A protein surface that mixes charged and nonpolar groups poses an awkward problem: a partner must cover the hydrocarbon without leaving the charges stripped of water and uncompensated. The largely helical site considered here, on a DUF47 family protein from Methanomicrobia, was such a surface, and the binder was a nanobody of 119 residues. All structures and outcomes below were computed rather than measured, and real binding may differ.

Target sequence: MREEKKEKKVSEIFLKTVNSFYKESATIFKECDEILDNYKKGKDITDDLNAFKLRRPSIFALIDGIFHKEVDLEDKLDRAGIEEEKREKMREFKNRFAGLSDEIDLFVLAELGIGI

Starting nanobody: QVQLVESGGGLVQPGGSLRLSCAASGFPVEDANMYWVRQAPGKGPEWLSHMKGGDGRTKYTDSVKGRFTISRDNAKNTLYLQMNSLKPDDTAVYYCVAVDRSDGPTFYWGQGTQVTVSS

Computed backbone of the complex, before any changes:
Amino acid sequence: MREEKKEKKVSEIFLKTVNSFYKESATIFKECDEILDNYKKGKDITDDLNAFKLRRPSIFALIDGIFHKEVDLEDKLDRAGIEEEKREKMREFKNRFAGLSDEIDLFVLAELGIGI
Amino acid sequence: QVQLVESGGGLVQPGGSLRLSCAASGFPVEDANMYWVRQAPGKGPEWLSHMKGGDGRTKYTDSVKGRFTISRDNAKNTLYLQMNSLKPDDTAVYYCVAVDRSDGPTFYWGQGTQVTVSS
């Protein structure tokens, strides 16, 4: 994909989001563990994902980036000088919650009007 | 510049088969998440299947699982949908969709190809 965004510098919102993700990681992991457990039990997790996004909209966007925008996320992390410890937490999240990757993708499609 | 062009639609009897093609340009087909979406008359668009960029992992909606197969040919930069055991309810315009998720989802749509399943 050709990138035409006017991202000239890393936004303050992105920096705050990364720091919040790291600081709140124990709670975020616990909430996502519950969502993943529900998914593994065959439950519809649409309401769980919607509730998570309403509570944590910027963190939800970061999580979407962890699964689906990895190259661009690494570029932003590099330009922002984000510490390796925080990057390791993001990689830990990606590995632990890989089972939600497709469901998050489909959730975003549904929000854009594509029936799932 | 990104372009998606679908082909392979047409008129087919129930139980028949069609193979749809989506020729992609402006990006390698294996670098993006690729989707098949259809829109039946008077209905909203419906996701059918996708193939993830990179590893090529696939998923299908329940109504087409076992009948439709998504695939790609990286050398031809083309995505395919093999449709078997077609039913009248499969009548729709079929779209190929690519998603650029750099800073937010940008959806690129082809013009669509008509599939009509009718006696």
């Amino acid at each position: 994909m050709r990138e035409e965004k006017k991202e000239k510098k890393v936004s303050e919102i992105f920096l705050k989001t990364v720091n919040s993700f790291y600081k709140e990681s124990a709670t975020i992991f616990k909430e996502c563990d519950e969502i993943l457990d529900n998914y593994k039990k065959g439950k519809d997790i649409t309401d769980d994902l919607n509730a998570f996004k309403l509570r944590r909209p910027s963190i939800f966007a970061l999580i979407d980036g962890i699964f689906h925008k990895e190259v661009d996320l690494e570029d932003k992390l590099d330009r922002a000088g984000i510490e390796e410890e925080k990057r390791e937490k993001m990689r830990e999240f990606k590995n632990r919650f890989a089972g939600l990757s497709d469901e998050i993708d489909l959730f975003v499609l549904a929000e854009l009007g594509i029936g799932i | 510049q990104v372009q998606l062009v679908e082909s392979g639609g047409g008129l087919v009897q129930p139980g028949g088969s069609l193979r749809l093609s989506c020729a992609a340009s402006g990006f390698p087909v294996e670098d993006a998440n690729m989707y098949w979406v259809r829109q039946a008359p008077g209905k909203g668009p419906e996701w059918l299947s996708h193939m993830k960029g990179g590893d090529g992992r696939t998923k299908y909606t329940d109504s087409v699982k076992g009948r439709f197969t998504i695939s790609r040919d990286n050398a031809k930069n083309t995505l395919y949908l093999q449709m078997n055991s077609l039913k009248p309810d499969d009548t729709a315009v079929y779209y190929c969709v690519a998603v650029d998720r750099s800073d937010g989802p940008t959806f690129y749509w082809g013009q669509g190809t008509q599939v009509t399943v009718s006696s």

Residues are numbered sequentially along each chain, not by an antibody scheme. Each round made substitutions in the incumbent, the best nanobody design up to that point, within its binding loops (CDR1, CDR2 and CDR3). The starting design could not be placed reliably on the target.

## Round 1: Arg101→His

With Arg101→His in CDR3, the binder was predicted to grip the target about as well as before. A long cation became a shorter, mostly neutral ring, but neither version had a dependable binding geometry from which to read contacts. The starting design remained the incumbent.

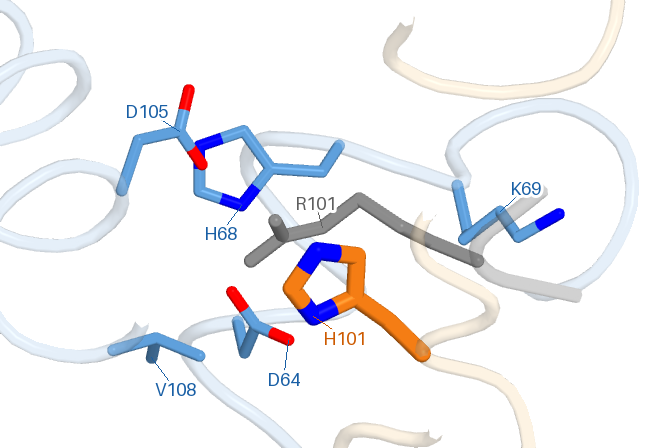
Arg101→His with target Asp64, His68, Lys69, Asp105 and Val108; close-ups show the old side chain in gray, the new one in orange and target residues in blue. In every panel, a dashed line is a polar contact in that particular model; the description keeps to bonds found in a majority of the models.

## Round 2: Ala32→Leu, Lys59→His, Arg101→Trp

Next to the incumbent, the variant with Ala32→Leu in CDR1, Lys59→His in CDR2 and Arg101→Trp in CDR3 was expected to bind worse. Trading positive charge for largely nonpolar bulk left the placement uncertain, and no single substitution could be blamed.

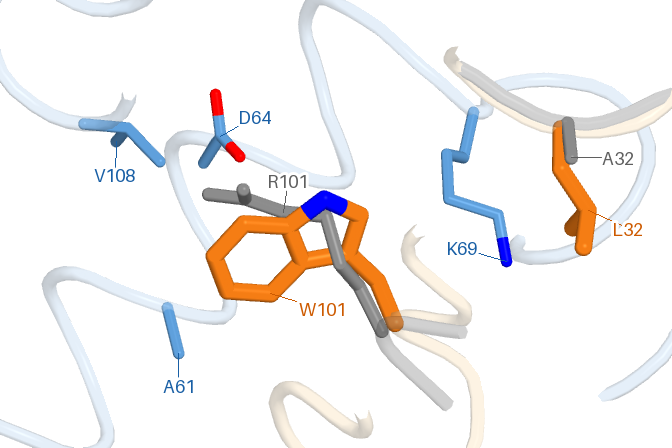
Arg101→Trp and Ala32→Leu with target Ala61, Asp64, Lys69 and Val108, the old binder overlaid on the new pose.

## Round 3: Tyr35→Ala, Arg57→Gln, Arg101→Gly

Together, Tyr35→Ala in CDR1, Arg57→Gln in CDR2 and Arg101→Gly in CDR3 decreased the predicted affinity. An aromatic ring and two cations were removed at once, and without a trustworthy complex their contributions could not be separated.

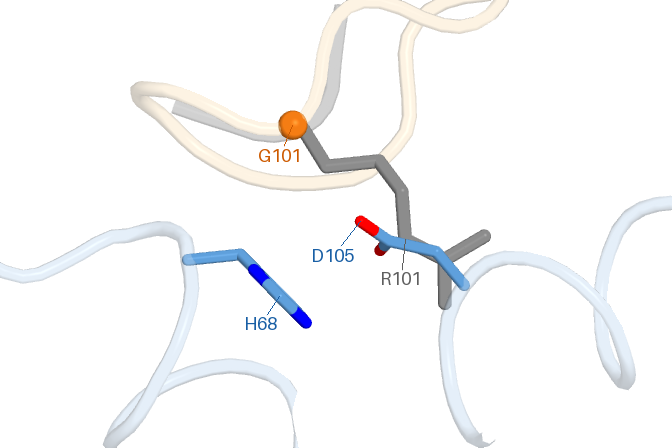
Arg101→Gly with target His68 and Asp105, the old binder overlaid on the new pose.

## Round 4: Arg57→Tyr, Lys59→Trp, Ser102→Met

With Arg57→Tyr and Lys59→Trp in CDR2 and Ser102→Met in CDR3, the modelled grip weakened. The added hydrophobic surface did not settle the binder in a definite position, so no contacts were available to explain the loss.

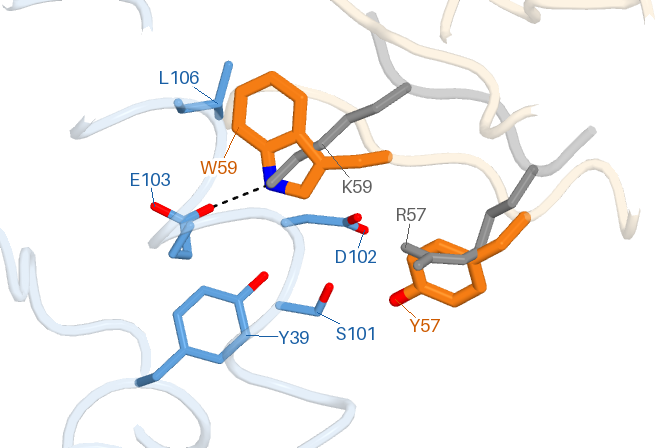
Lys59→Trp and Arg57→Tyr with target Tyr39, Ser101, Asp102, Glu103 and Leu106.

## Round 5: Tyr35→Gln, Arg57→Thr, Gly104→Tyr

The variant combining Tyr35→Gln, Arg57→Thr and Gly104→Tyr, one in each loop, was predicted to bind less well than the incumbent. Its orientation was again unresolved, and any of the substitutions might have been responsible.

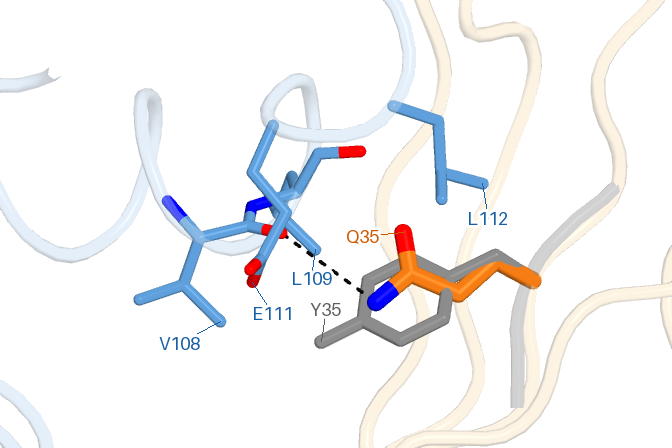
Tyr35→Gln with target Val108, Leu109, Glu111 and Leu112, the old binder overlaid on the new pose.

## Round 6: Asp103→Tyr

Within CDR3, Asp103→Tyr left the computed affinity essentially unaltered. This variant could be placed on the target, but its new ring found no lasting partner there, and the substitution was not kept.

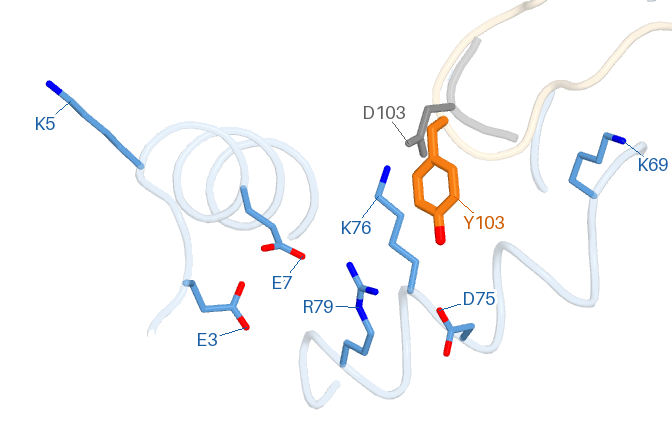
Asp103→Tyr with target Glu3, Lys5, Glu7, Lys69, Asp75, Lys76 and Arg79.

## Round 7: Arg57→Gln

With Arg57→Gln alone, the binder was expected to hold the target less firmly. Glutamine is polar but shorter and uncharged, which suggested that the charge or reach of this CDR2 arginine mattered, although neither complex was defined well enough to show how.

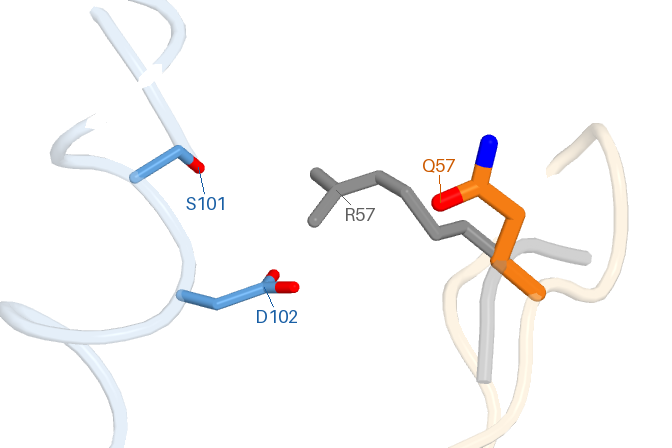
Arg57→Gln with target Ser101 and Asp102.

## Round 8: Arg101→Tyr

Compared with the incumbent, the Arg101→Tyr variant was predicted to bind worse. No reliable contacts accounted for this. Since histidine had been tolerated at the same CDR3 position, loss of charge alone seemed an insufficient explanation.

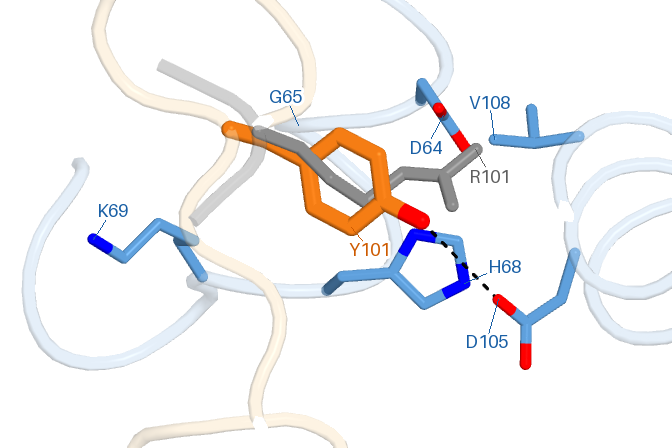
Arg101→Tyr with target Asp64, Gly65, His68, Lys69, Asp105 and Val108, the old binder overlaid on the new pose.

## Round 9: Asp103→Glu

The Asp103→Glu substitution made no appreciable difference to the modelled affinity. It preserved the negative charge in CDR3 and added only a methylene group. The binding geometry stayed uncertain, and the starting design was still the incumbent.

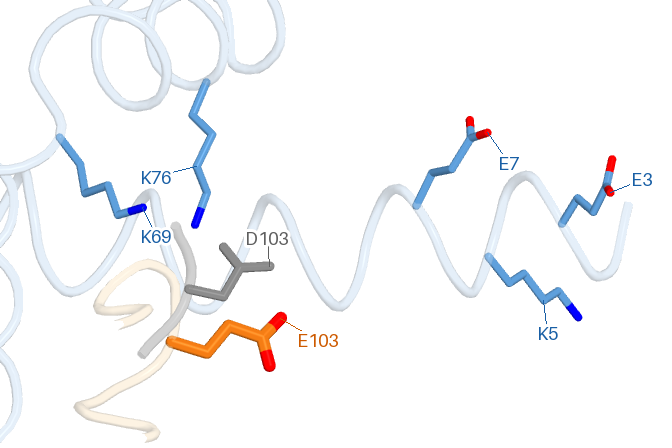
Asp103→Glu with target Glu3, Lys5, Glu7, Lys69 and Lys76.

## Round 10: Ala32→Tyr

With Ala32→Tyr in CDR1, the binder was predicted to grip the target better. The complex now took on a defined arrangement, yet the tyrosine made no persistent contact with the target. Its benefit may therefore have been indirect, perhaps through the shape of the loop. This variant became the incumbent.

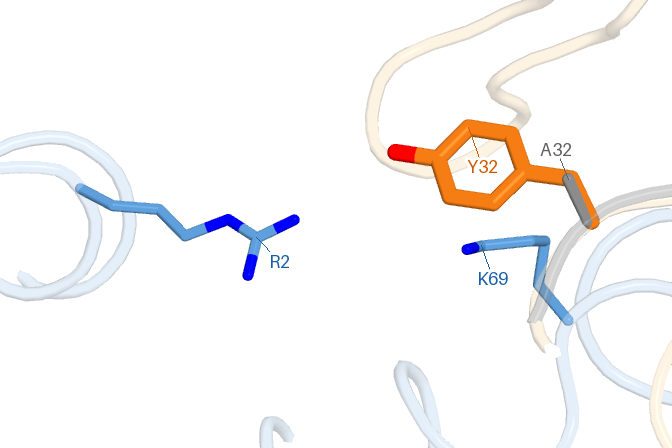
Ala32→Tyr with target Arg2 and Lys69, the old binder overlaid on the new pose.

## Round 11: Phe107→Ala

Next to the new incumbent, the Phe107→Ala variant was expected to bind far better. The CDR3 phenylalanine had rested against target Leu109, Leu112 and Ile114, whereas alanine only grazed Leu112. Meanwhile binder Val99 came to lie against target Leu112, and binder Ser102 lost its hydrogen bond to target Asp72.

A ring touching a hydrophobic patch does not necessarily fit it. This one may have acted as a spacer, whose removal let neighbouring residues sit more closely. Ala107 was carried forward with Tyr32.

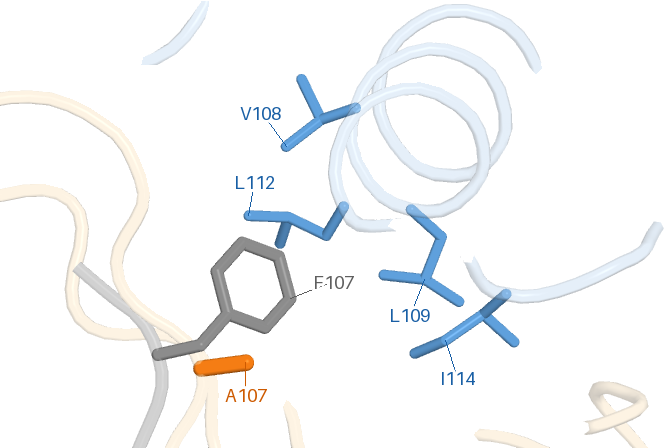
Phe107→Ala with target Val108, Leu109, Leu112 and Ile114.

## Round 12: Tyr35→Arg

Within CDR1, Tyr35→Arg sharply decreased the predicted affinity. The tyrosine had hydrogen-bonded to target Asp105 while lying against both that residue and Leu109; with arginine, the binder could no longer be placed with confidence. A cation might seem a natural partner for aspartate, but it probably could not replace a rigid ring beside the leucine.

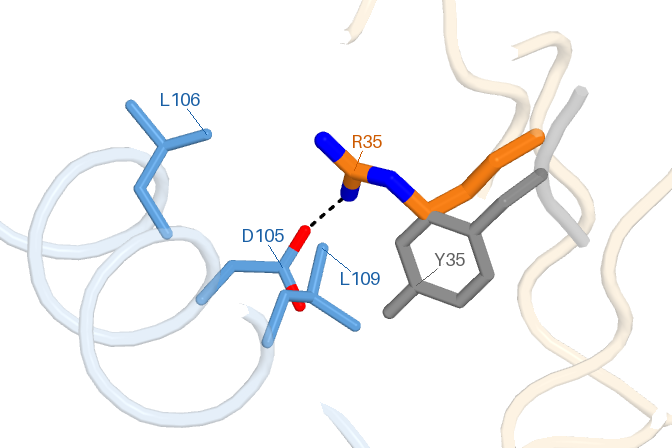
Tyr35→Arg with target Asp105, Leu106 and Leu109.

## Round 13: Lys59→Arg

With Lys59→Arg in CDR2, the computed grip was about the same. Lysine had leaned on target Asp102 and formed a salt bridge with Glu103. Arginine kept these interactions and also paired with the charge of Asp102. Surface ion pairs often gain little over hydration, which may be why the addition brought no clear benefit. Lysine was retained.

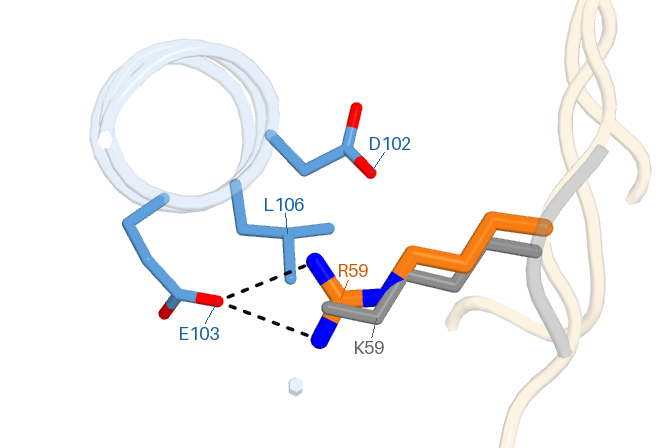
Lys59→Arg with target Asp102, Glu103 and Leu106.

## Round 14: Tyr35→His

Set against the incumbent, the Tyr35→His variant was predicted to bind worse. The smaller ring still met target Leu109 but no longer engaged Asp105, which hydrogen-bonded to binder His50 instead. Binder Lys59 gained contact with target Leu106, but binder Val99 and Pro105 left target Leu112, and binder Lys52 lost its hydrogen bond to the backbone of target Phe67.

Tyrosine, which stayed, apparently spanned the acid and the leucine in a way that neither histidine nor arginine could.

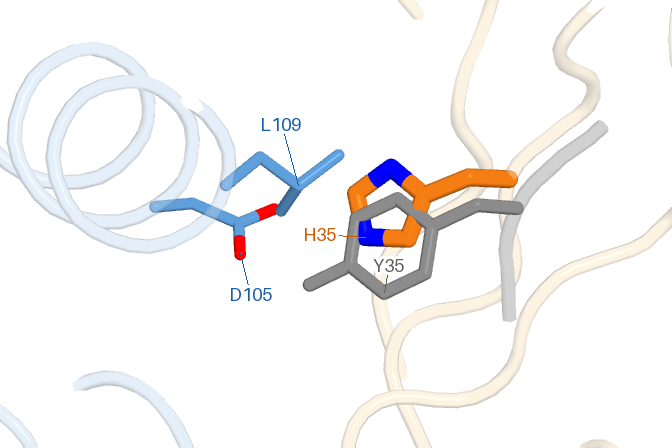
Tyr35→His with target Asp105 and Leu109.

## Round 15: Pro105→Asp

In CDR3, Pro105→Asp greatly reduced the expected affinity. Proline had covered target Val108 and Leu112. Aspartate gave up that packing and formed a salt bridge with target Lys69, but lay close to the like charge of target Asp64, while binder Arg101 approached the positive Lys69.

Binder Lys52 exchanged its bond to the target Phe67 backbone for a salt bridge with target Asp105. Binder Asn33 lost its hydrogen bond to target His68, and binder Tyr35 its packing against target Asp105. The new ion pairs seemingly could not repay the repulsion and lost fit, and the substitution was dropped.

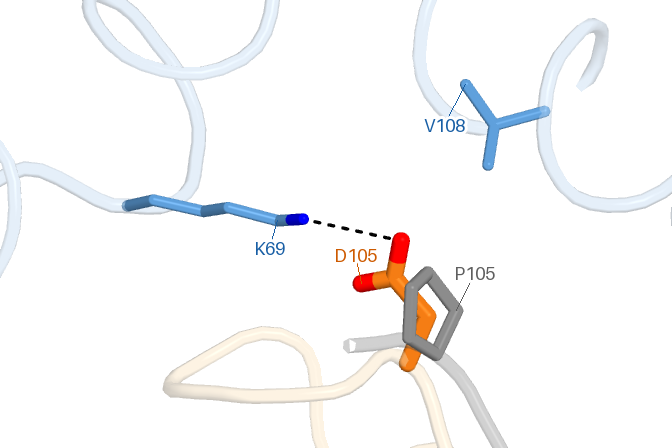
Pro105→Asp with target Lys69 and Val108, the old binder overlaid on the new pose.

## Round 16: Pro28→Thr, Val99→Ile, Pro105→Tyr

With Pro28→Thr in CDR1 and Val99→Ile and Pro105→Tyr in CDR3, the binder was predicted to hold the target more firmly. Position 28 had no stable contact before or after. Ile99, one carbon larger than valine, kept target Leu112 and also reached Leu109. Tyr105 preserved the packing on target Val108 and Leu112, and both lay against and hydrogen-bonded to Asp64, against which binder Arg101 ceased to pack.

Fuller cover of the leucines and a neutral donor for the acid were both plausible contributors, but no substitution was tested alone. All three entered the incumbent.

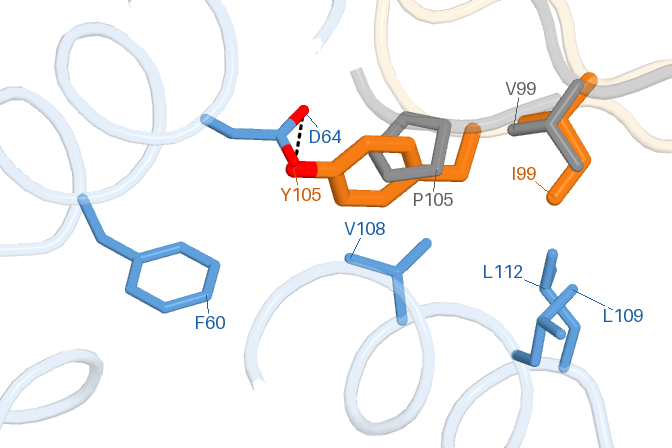
Pro105→Tyr and Val99→Ile with target Phe60, Asp64, Val108, Leu109 and Leu112.

## Round 17: Asn33→His

Next to this incumbent, the Asn33→His variant was modelled as binding far worse. The CDR1 asparagine had hydrogen-bonded to target His68 and Asp105; histidine merely rested against His68. The hydrogen bonds from binder His50 to target Asp102 and from binder Lys52 to the target Phe67 backbone also disappeared, although binder Arg101 gained contact with target Val108. The ring was probably a poor fit for a polar space that suited a compact amide.

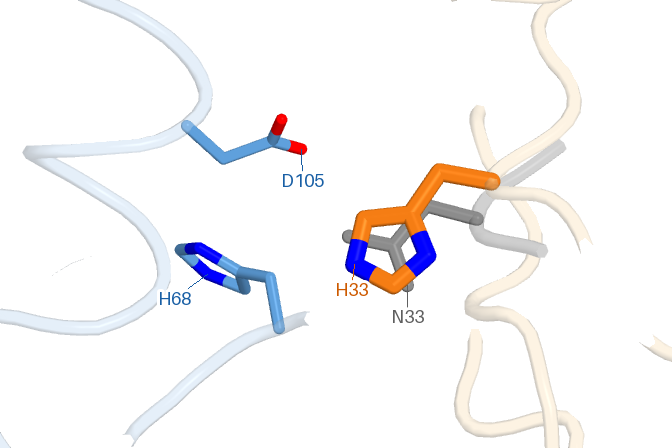
Asn33→His with target His68 and Asp105.

## Round 18: Asn33→Arg

At the same position, Asn33→Arg caused a large fall in predicted affinity. Arginine kept the hydrogen bond to target His68, lay against Asp105 and formed salt bridges with Asp102 and Asp105. However, binder Arg57 lost its own salt bridge to target Asp102, and binder Lys52 again released the target Phe67 backbone.

The new cation may have displaced an existing partner. As both larger residues had fared badly, crowding was a plausible common cause, and asparagine stayed.

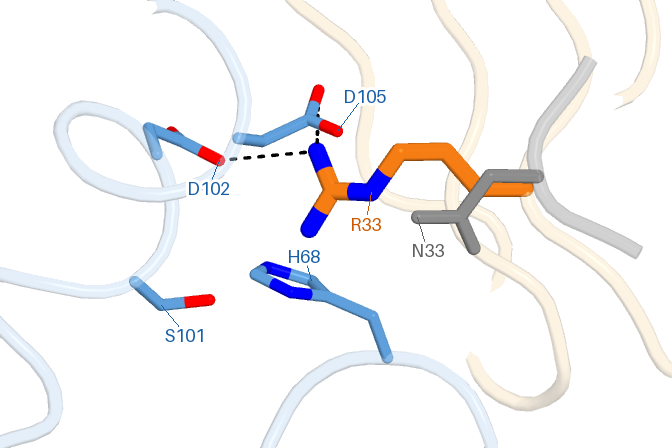
Asn33→Arg with target His68, Ser101, Asp102 and Asp105.

## Round 19: His50→Thr

With His50→Thr in CDR2, the binder was expected to grip the target better. Histidine had hydrogen-bonded to target Asp102, whereas threonine only brushed Asp105. Binder Asn33 also lost its bond to target Asp105, and binder Lys59 its salt bridge to target Glu103, while Trp47 of the binder framework gained packing against target Ile116.

These contacts did not fully explain the gain, though the smaller side chain may have let the framework settle against nonpolar surface. The substitution was kept.

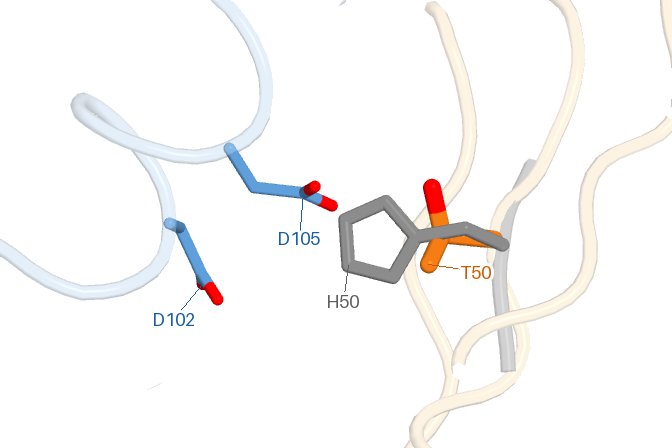
His50→Thr with target Asp102 and Asp105.

## The resulting design

The best design overall carried Pro28→Thr, Ala32→Tyr, His50→Thr, Val99→Ile, Pro105→Tyr and Phe107→Ala. It was predicted to bind far better than the starting nanobody, through a confidently modelled interface.

Final nanobody: QVQLVESGGGLVQPGGSLRLSCAASGFTVEDYNMYWVRQAPGKGPEWLSTMKGGDGRTKYTDSVKGRFTISRDNAKNTLYLQMNSLKPDDTAVYYCVAIDRSDGYTAYWGQGTQVTVSS

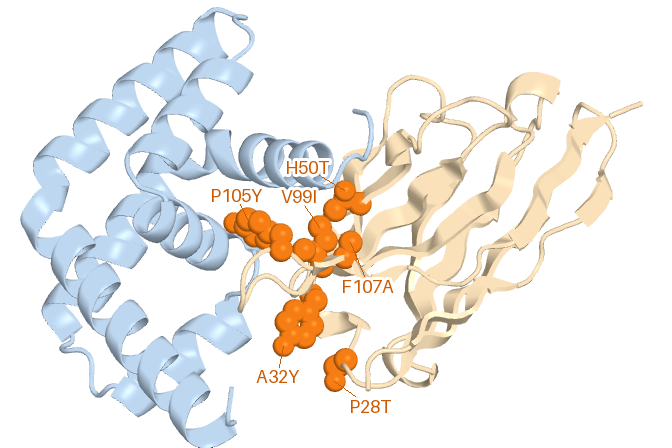
The whole final complex, with the target in pale blue, the binder in pale orange and side chains that differ from the start as orange spheres.

## What the site asked of a binder

The predictions favored well-fitted nonpolar cover for the target's hydrophobic end. Binder Ile99 lay on target Leu109 and Leu112. In the binder framework, Trp47 covered target Leu106, Leu109 and Ile116, Val37 and Trp109 met target Ile114, and the backbones of Pro45 and Trp47 hydrogen-bonded to that of target Gly115.

Where this surface bordered acids, the favored design used tyrosine, which offers both a ring and a hydroxyl. Binder Tyr35 spanned target Asp105 and Leu109, and binder Tyr105 spanned target Asp64 and Val108. Among the binder's other polar groups, Arg57 paired with target Asp102 and Arg101 with target Asp64 and Asp105, while Lys52 hydrogen-bonded to target Ser101 and the compact Asn33 to target His68.

The predictions also favored small side chains at binder positions 50 and 107, and tyrosine at 32 despite its lack of a steady partner. They argued against enlarging Asn33, replacing Tyr35, neutralizing Arg57 or placing an acid at binder position 105. Additional salt bridges were no guide to improvement, particularly when they came at the cost of existing packing and hydrogen bonds.